Designing a minibinder against an anti-sigma factor antagonist

The starting design is an 80-residue minibinder that lays a four-stranded sheet and an N-terminal loop against an anti-sigma factor antagonist from Actinomycetota.

Target: MMAGQHTHDPHPDRIVHGMDRQPLAFRSAQDADESSLAVAGEIDMSTAESFYEQARALIDSRTSMLVLDLGEVTFCDSLGVAALVRIYKHAIAAGCRLRLTNLRSHVAHILEISGLDQVFEVEPA

Starting binder: RRRDVEIEETTIYLPDGGRYFVFFLLPIVRDGEPLYRVTLFFVRDDAGERTQDIRFVDLPTKEDAERVIAAIVAEIRALQ

Predicted complex (target, then binder):
Amino acid sequence: MMAGQHTHDPHPDRIVHGMDRQPLAFRSAQDADESSLAVAGEIDMSTAESFYEQARALIDSRTSMLVLDLGEVTFCDSLGVAALVRIYKHAIAAGCRLRLTNLRSHVAHILEISGLDQVFEVEPA
Amino acid sequence: RRRDVEIEETTIYLPDGGRYFVFFLLPIVRDGEPLYRVTLFFVRDDAGERTQDIRFVDLPTKEDAERVIAAIVAEIRALQ
Repeated sequence: MMAGQHTHDPHPDRIVHGMDRQPLAFRSAQDADESSLAVAGEIDMSTAESFYEQARALIDSRTSMLVLDLGEVTFCDSLGVAALVRIYKHAIAAGCRLRLTNLRSHVAHILEISGLDQVFEVEPA
Repeated sequence: RRRDVEIEETTIYLPDGGRYFVFFLLPIVRDGEPLYRVTLFFVRDDAGERTQDIRFVDLPTKEDAERVIAAIVAEIRALQ
């Protein structure tokens, strides 16, 4: 999402509202003992808790794998990384594996710098 | 083979609004050598312009890593 400009969506007029609230969008699915969560938008101070709660809700006693698809994450700061760490800790405590997919380069770079690429299971692109 | 890795995090908020530091401390392996990595994020949100600077250092022991964090925290406190 950028400062109110798009080329893919038909816009009769530029509408500037909700810009001070950047929603994080989620799509989830469950198939057998695998849950998946596709995440879109910005993960920062205002959205990191929602991200954690959405991911946590997909881990129950029958869940052996959670796949996080981060391909539409356009911004991720240190609180977003902290949320990933919290999700990881919750998954381990529940006996659930965590796998990250479709990392964009900026997220992959942050994980590499922090050493978390040695912790998280990341599916190659 | 899964590994249950202990990850420590600390967040320090600055009083000027929109600036904060986040530290991570975790064990890593670099070129076959076990080390402890301290990663520091300095995050700013100035009137909607968000930036973060990321730096790290690798230390041979957890105690060394903890001393590094304490020294940086002391420097941050001295600026407040």

The binder's loop meets target Val85, Tyr88 and Lys89. Its sheet covers the target's helical surface around Ser78, Ile113 and Leu116, while binder Arg50 forms salt bridges with target Glu42 and Asp44.

Structures and outcomes here are computed rather than measured, so every statement about binding is a prediction. Each candidate mutates the incumbent, the best binder so far, and is compared with it.

1. Glutamine 52 to glutamate, in the fourth strand, gives a predicted gain. Glutamine hydrogen-bonds to the backbone of target Cys76 and Ser78; glutamate gives up Cys76 but engages both the backbone and hydroxyl of Ser78. A carboxylate may suit these donors better than an amide. This candidate becomes the incumbent.

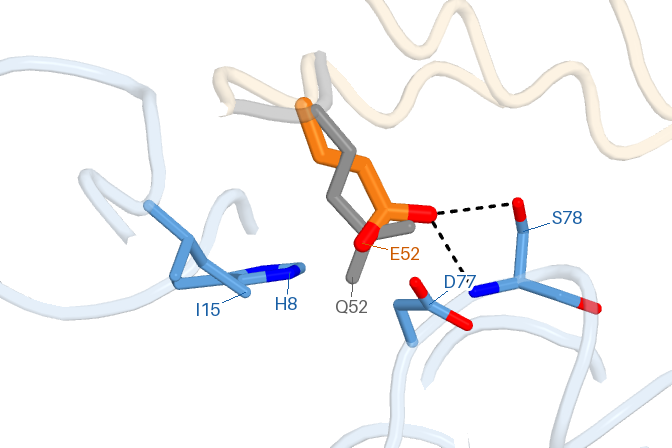
Glutamine 52 to glutamate near target Asp77 and Ser78, with the old binder laid onto the new pose, the old side chain gray, the new orange and target residues blue. These views use one predicted model apiece and draw its polar contacts as dashes; the description keeps to bonds found in a majority of the models.

2. Isoleucine 7 to threonine brings a large predicted loss. This loop residue keeps its backbone hydrogen bond to target Lys89 but stops packing against Val85, Tyr88 and Leu116. Threonine is probably too small and polar for that hydrophobic patch.

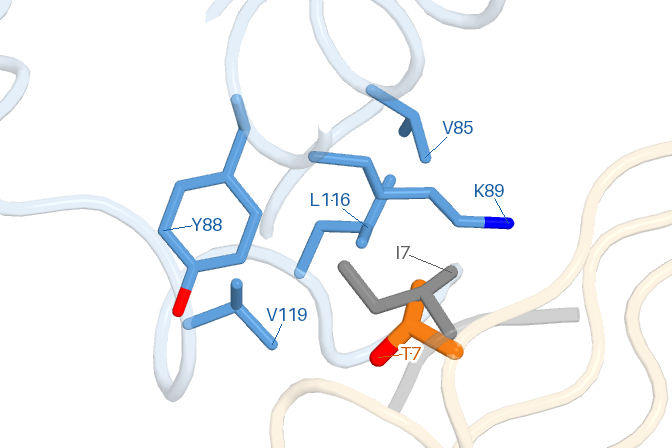
Isoleucine 7 to threonine beside target Val85, Tyr88 and Leu116.

3. With arginine 3 to isoleucine, the predicted loss is large. The loop arginine only grazes target Tyr88 and Ile92, whereas isoleucine adds a backbone hydrogen bond to Tyr88 and rests on Val119. These added contacts leave the loss unexplained.

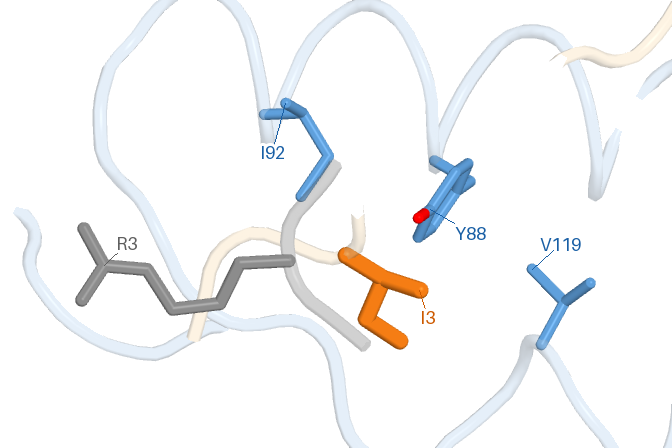
Arginine 3 to isoleucine near target Tyr88, Ile92 and Val119.

4. Isoleucine 7 to aspartate, together with phenylalanine 56 to alanine, produces a large predicted loss. The charged aspartate abandons the hydrophobic patch, and alanine, in the fourth strand, hardly reaches target Ile113, where the ring rested. Either change could be responsible.

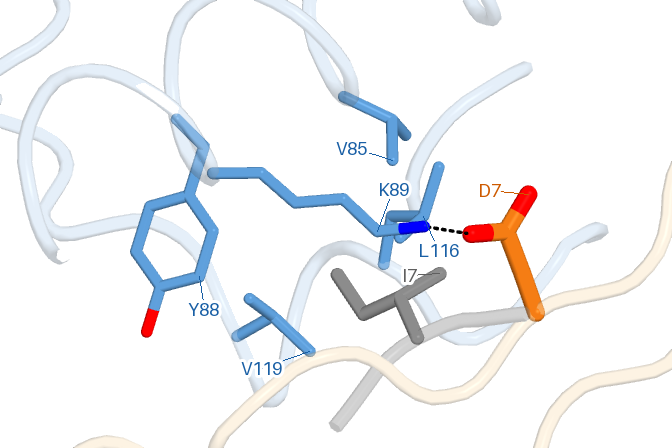
Isoleucine 7 to aspartate beside target Val85, Tyr88 and Lys89.

5. Isoleucine 7 to leucine results in a large predicted loss. Leucine retains target Val85, Leu116 and the bond to Lys89, but loses Tyr88, and the binder shifts. Since these side chains are isomers, the site appears to select for shape as well as hydrophobicity.

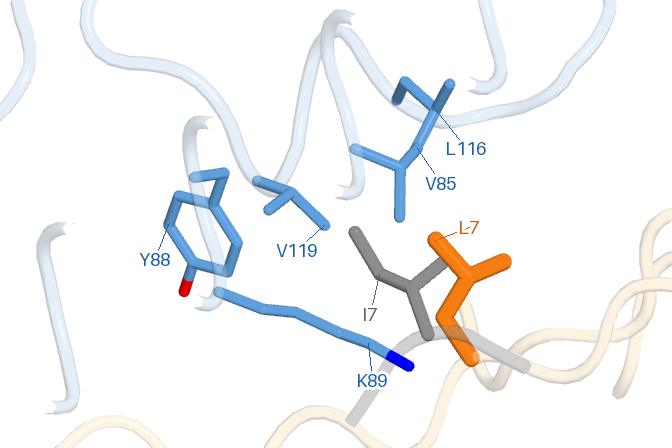
Isoleucine 7 to leucine beside target Val85, Tyr88 and Leu116.

6. Leucine 26 to valine, in the second strand, yields a predicted gain and a new incumbent. Valine keeps target Leu116 and adds Gly115. The binder resettles, bringing its Ile28 against target Gly115 and Gln118 while loosening some contacts elsewhere. A shorter side chain may let the strand approach more closely.

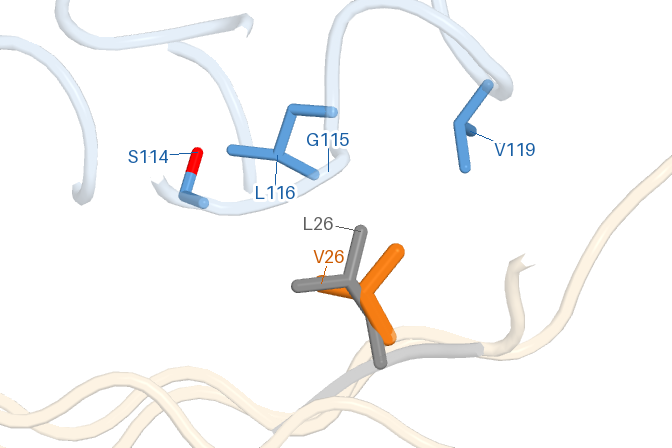
Leucine 26 to valine beside target Gly115 and Leu116.

7. Glutamate 9 to aspartate, in the first strand, leaves predicted binding about level. Both residues touch target Val85, and aspartate adds a salt bridge to Lys89 as the pose shifts. Competition from water may limit that bridge's value. The incumbent stays.

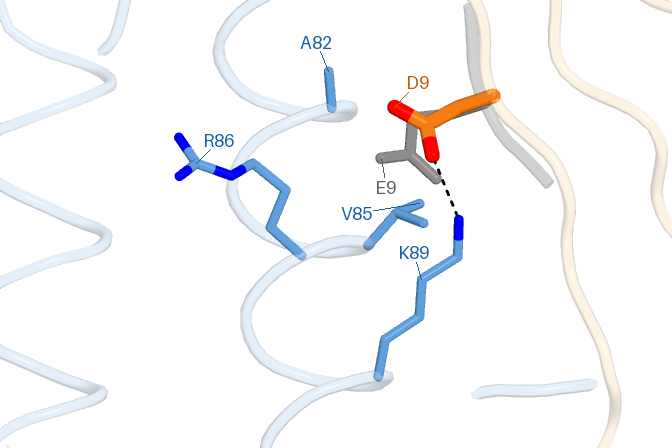
Glutamate 9 to aspartate near target Val85 and Lys89.

8. A predicted loss follows glutamate 52 to phenylalanine. The hydrogen bonds to target Ser78 disappear, and the ring finds no lasting contact. It has no acceptor to offer this apparently polar site.

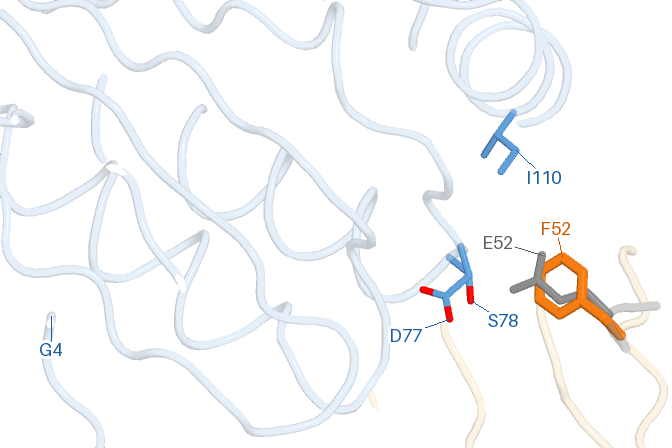
Glutamate 52 to phenylalanine near target Asp77 and Ser78.

9. Valine 22 to threonine and phenylalanine 24 to leucine, both in the second strand, give a predicted gain. Threonine preserves valine's shape and its packing on target Ser78 while adding a hydrogen bond there, although binder Glu52 loses its bond to that serine's hydroxyl. As the binder shifts, leucine trades the ring's contacts with target Val81, Ala82 and Val85 for Leu116. Credit cannot be divided, and both mutations enter the incumbent.

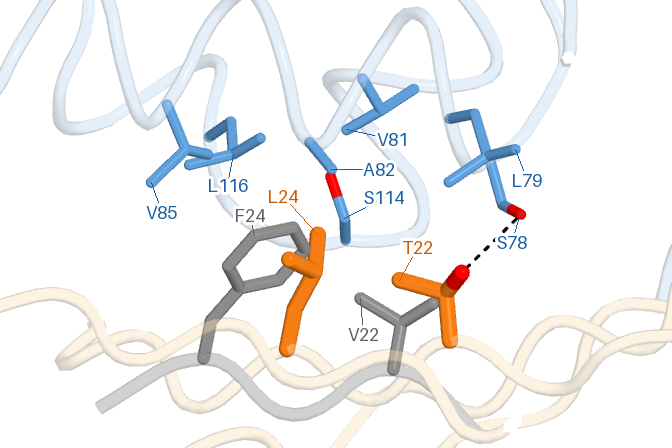
Valine 22 to threonine and phenylalanine 24 to leucine, with target Ser78, Val81, Val85 and Leu116.

10. Arginine 3 to proline with aspartate 53 to lysine makes little predicted difference. Neither residue at position 3 holds the target steadily. In the fourth strand, lysine forfeits aspartate's salt bridge to target Arg14 and only brushes Asp13, suggesting that the bridge is dispensable. Neither mutation is kept.

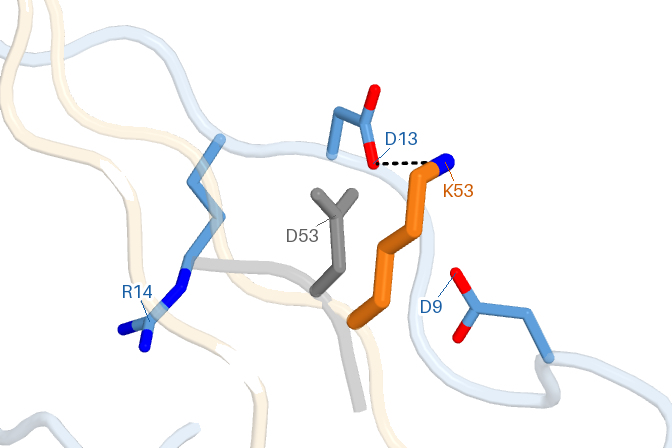
Aspartate 53 to lysine near target Asp13 and Arg14.

11. Arginine 2 to proline and glutamate 33 to lysine are together predicted to be neutral. Proline gives the loop a new contact with target Ile92, while position 33, in the third strand, has no stable partner before or after. The incumbent stands.

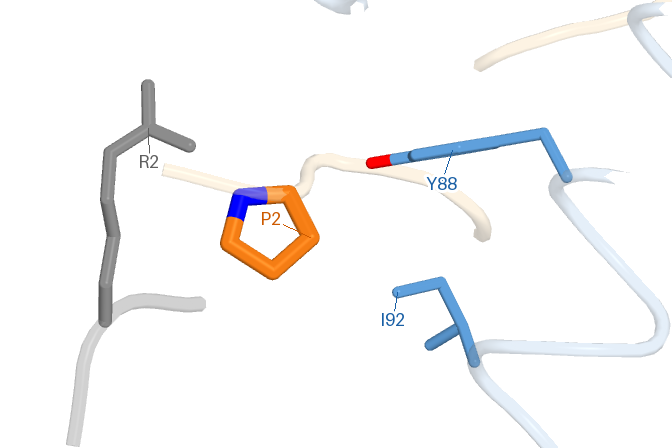
Arginine 2 to proline near target Tyr88 and Ile92, with the old binder laid onto the new pose.

12. Arginine 37 to tyrosine, in the third strand, causes a large predicted loss. Arginine hydrogen-bonds to the backbone of target Glu112 and Ile113; tyrosine keeps only the Ile113 bond, though it packs more widely. Binder Val26 and Ile28 also leave target Gly115. The branched, positive tip of arginine probably suits these backbone carbonyls better than a phenol does.

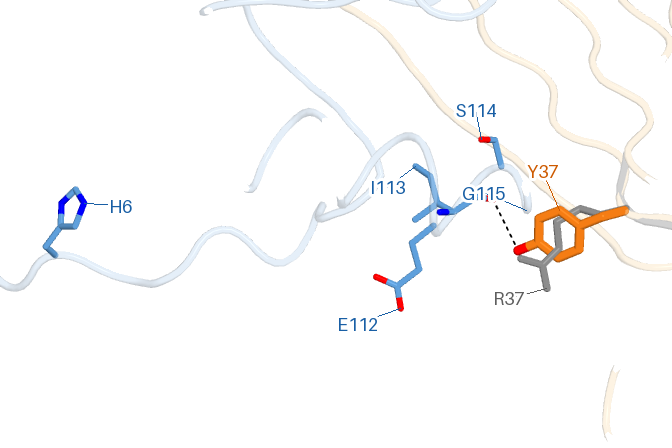
Arginine 37 to tyrosine beside target Glu112, Ile113, Ser114 and Gly115.

13. Glutamate 33 to lysine, now alone, shows no appreciable predicted change and is set aside. Neither side chain steadily contacts the target, which plausibly explains why a charge reversal is tolerated.

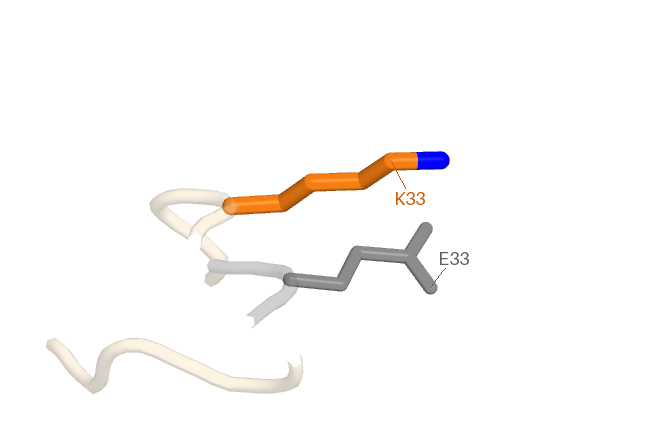
Glutamate 33 to lysine, with no target residue close enough to draw.

14. For glutamate 49 to methionine with valine 57 to leucine, both in the fourth strand, predicted binding holds steady. Methionine keeps target Val16 and adds Met19, while position 57 remains out of contact. The extra packing brings no evident benefit, and the incumbent remains.

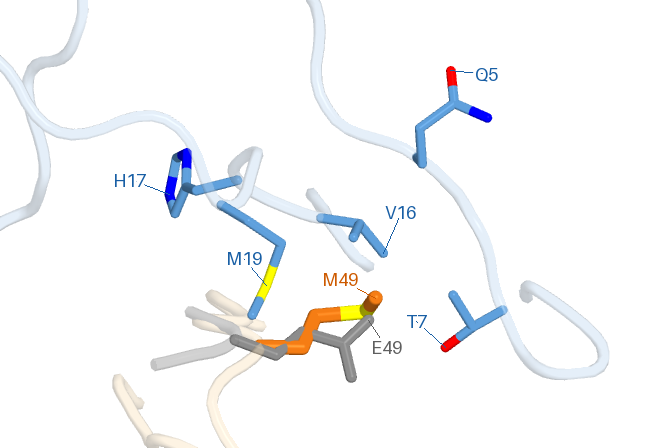
Glutamate 49 to methionine near target Val16 and Met19.

15. Glutamate 52 to aspartate registers a predicted loss. Aspartate still touches target Asp77 but loses the bond to the Ser78 backbone and the backbone pairing with Ile15. Its strand neighbors also release target Arg14, Val16 and His17. The charge is unchanged, so reach seems to matter.

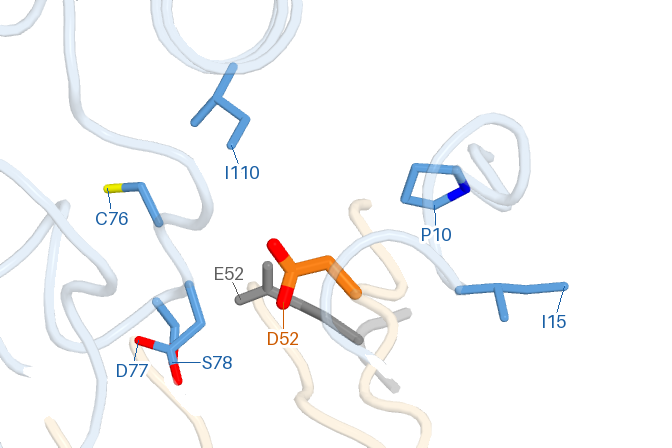
Glutamate 52 to aspartate near target Ile15, Asp77 and Ser78.

16. Valine 26 to alanine is roughly neutral in the prediction and is not adopted. Alanine gives up valine's packing on target Gly115 and Leu116, only skimming the surface. Given leucine's poorer showing, avoiding bulk here may matter more than filling space.

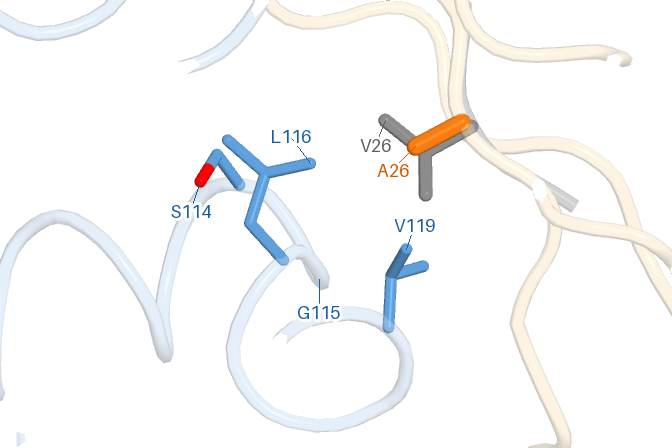
Valine 26 to alanine near target Ser114, Gly115 and Leu116.

17. Aspartate 4 to asparagine with phenylalanine 41 to glutamine leads to a predicted loss. The loop residue touches target Ile92 either way. In the third strand, glutamine keeps target Ser78 but loses the ring's contact with Ile110. That lost hydrophobic packing is a plausible cause, though neither mutation is tested alone.

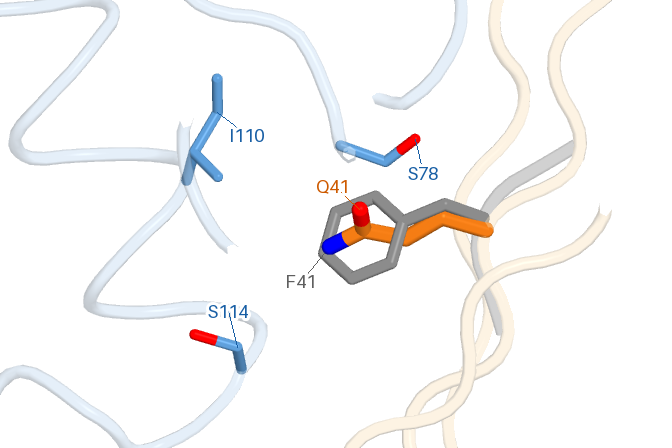
Phenylalanine 41 to glutamine near target Ser78 and Ile110.

18. Aspartate 58 to leucine, in the fourth strand, incurs a large predicted loss. Neither residue has a steady target partner, yet binder Val26 and Ile28 leave target Gly115, and binder Phe56 leaves target Ile113. The effect seems indirect, and local contacts do not explain it.

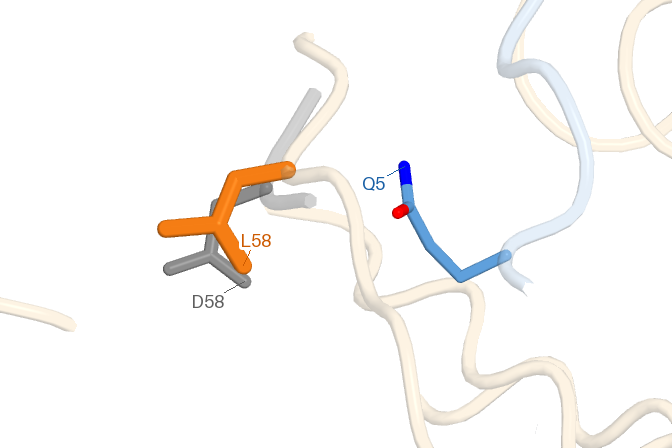
Aspartate 58 to leucine, with target Gln5.

19. Threonine 22 to asparagine comes out as a predicted loss. Asparagine still lies against target Ser78 but lacks threonine's hydrogen bond, and binder Tyr20 loses its bond to target Asp77. Binder Glu52 regains the Ser78 hydroxyl, apparently without compensating. Polarity alone seems insufficient; threonine's geometry probably matters too.

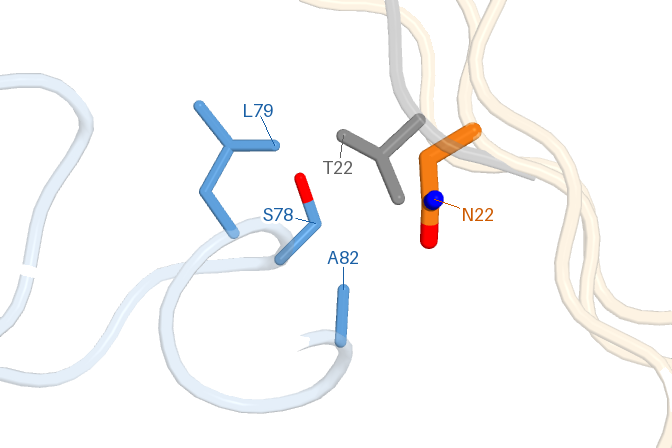
Threonine 22 to asparagine near target Ser78, Leu79 and Ala82.

The best design overall is candidate 9, which carries Thr22, Leu24, Val26 and Glu52. It shows a large predicted gain over the start, and its interface is modeled with confidence.

Final binder: RRRDVEIEETTIYLPDGGRYFTFLLVPIVRDGEPLYRVTLFFVRDDAGERTEDIRFVDLPTKEDAERVIAAIVAEIRALQ

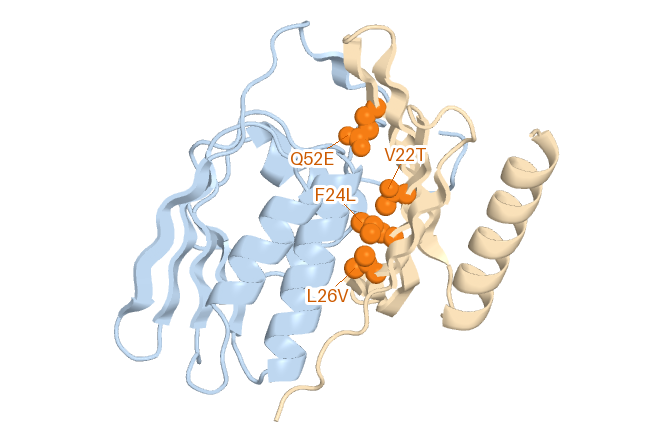
The final complex, with the target pale blue, the binder pale orange and side chains that differ from the start as orange spheres.

The predictions favor precise polar partners around target Ser78. Binder position 52 does best with glutamate, ahead of glutamine, aspartate and phenylalanine. Position 22 prefers threonine to asparagine, with leucine at 24 supported only as part of a pair. Arginine at binder position 37 suits the backbone of target Glu112 and Ile113.

On the hydrophobic surfaces, the predictions favor isoleucine at binder position 7, against target Val85, Tyr88 and Leu116, and a small side chain at 26, beside target Gly115. Keeping binder Phe41 on target Ile110 and binder Phe56 on target Ile113 looks prudent, though each is replaced only alongside another mutation.

The computed outcomes argue against shrinking or reshaping binder Ile7, replacing Arg37 with tyrosine, and placing isoleucine at 3 or leucine at 58. Extra contacts through binder positions 2, 9 and 49 offer no clear predicted benefit.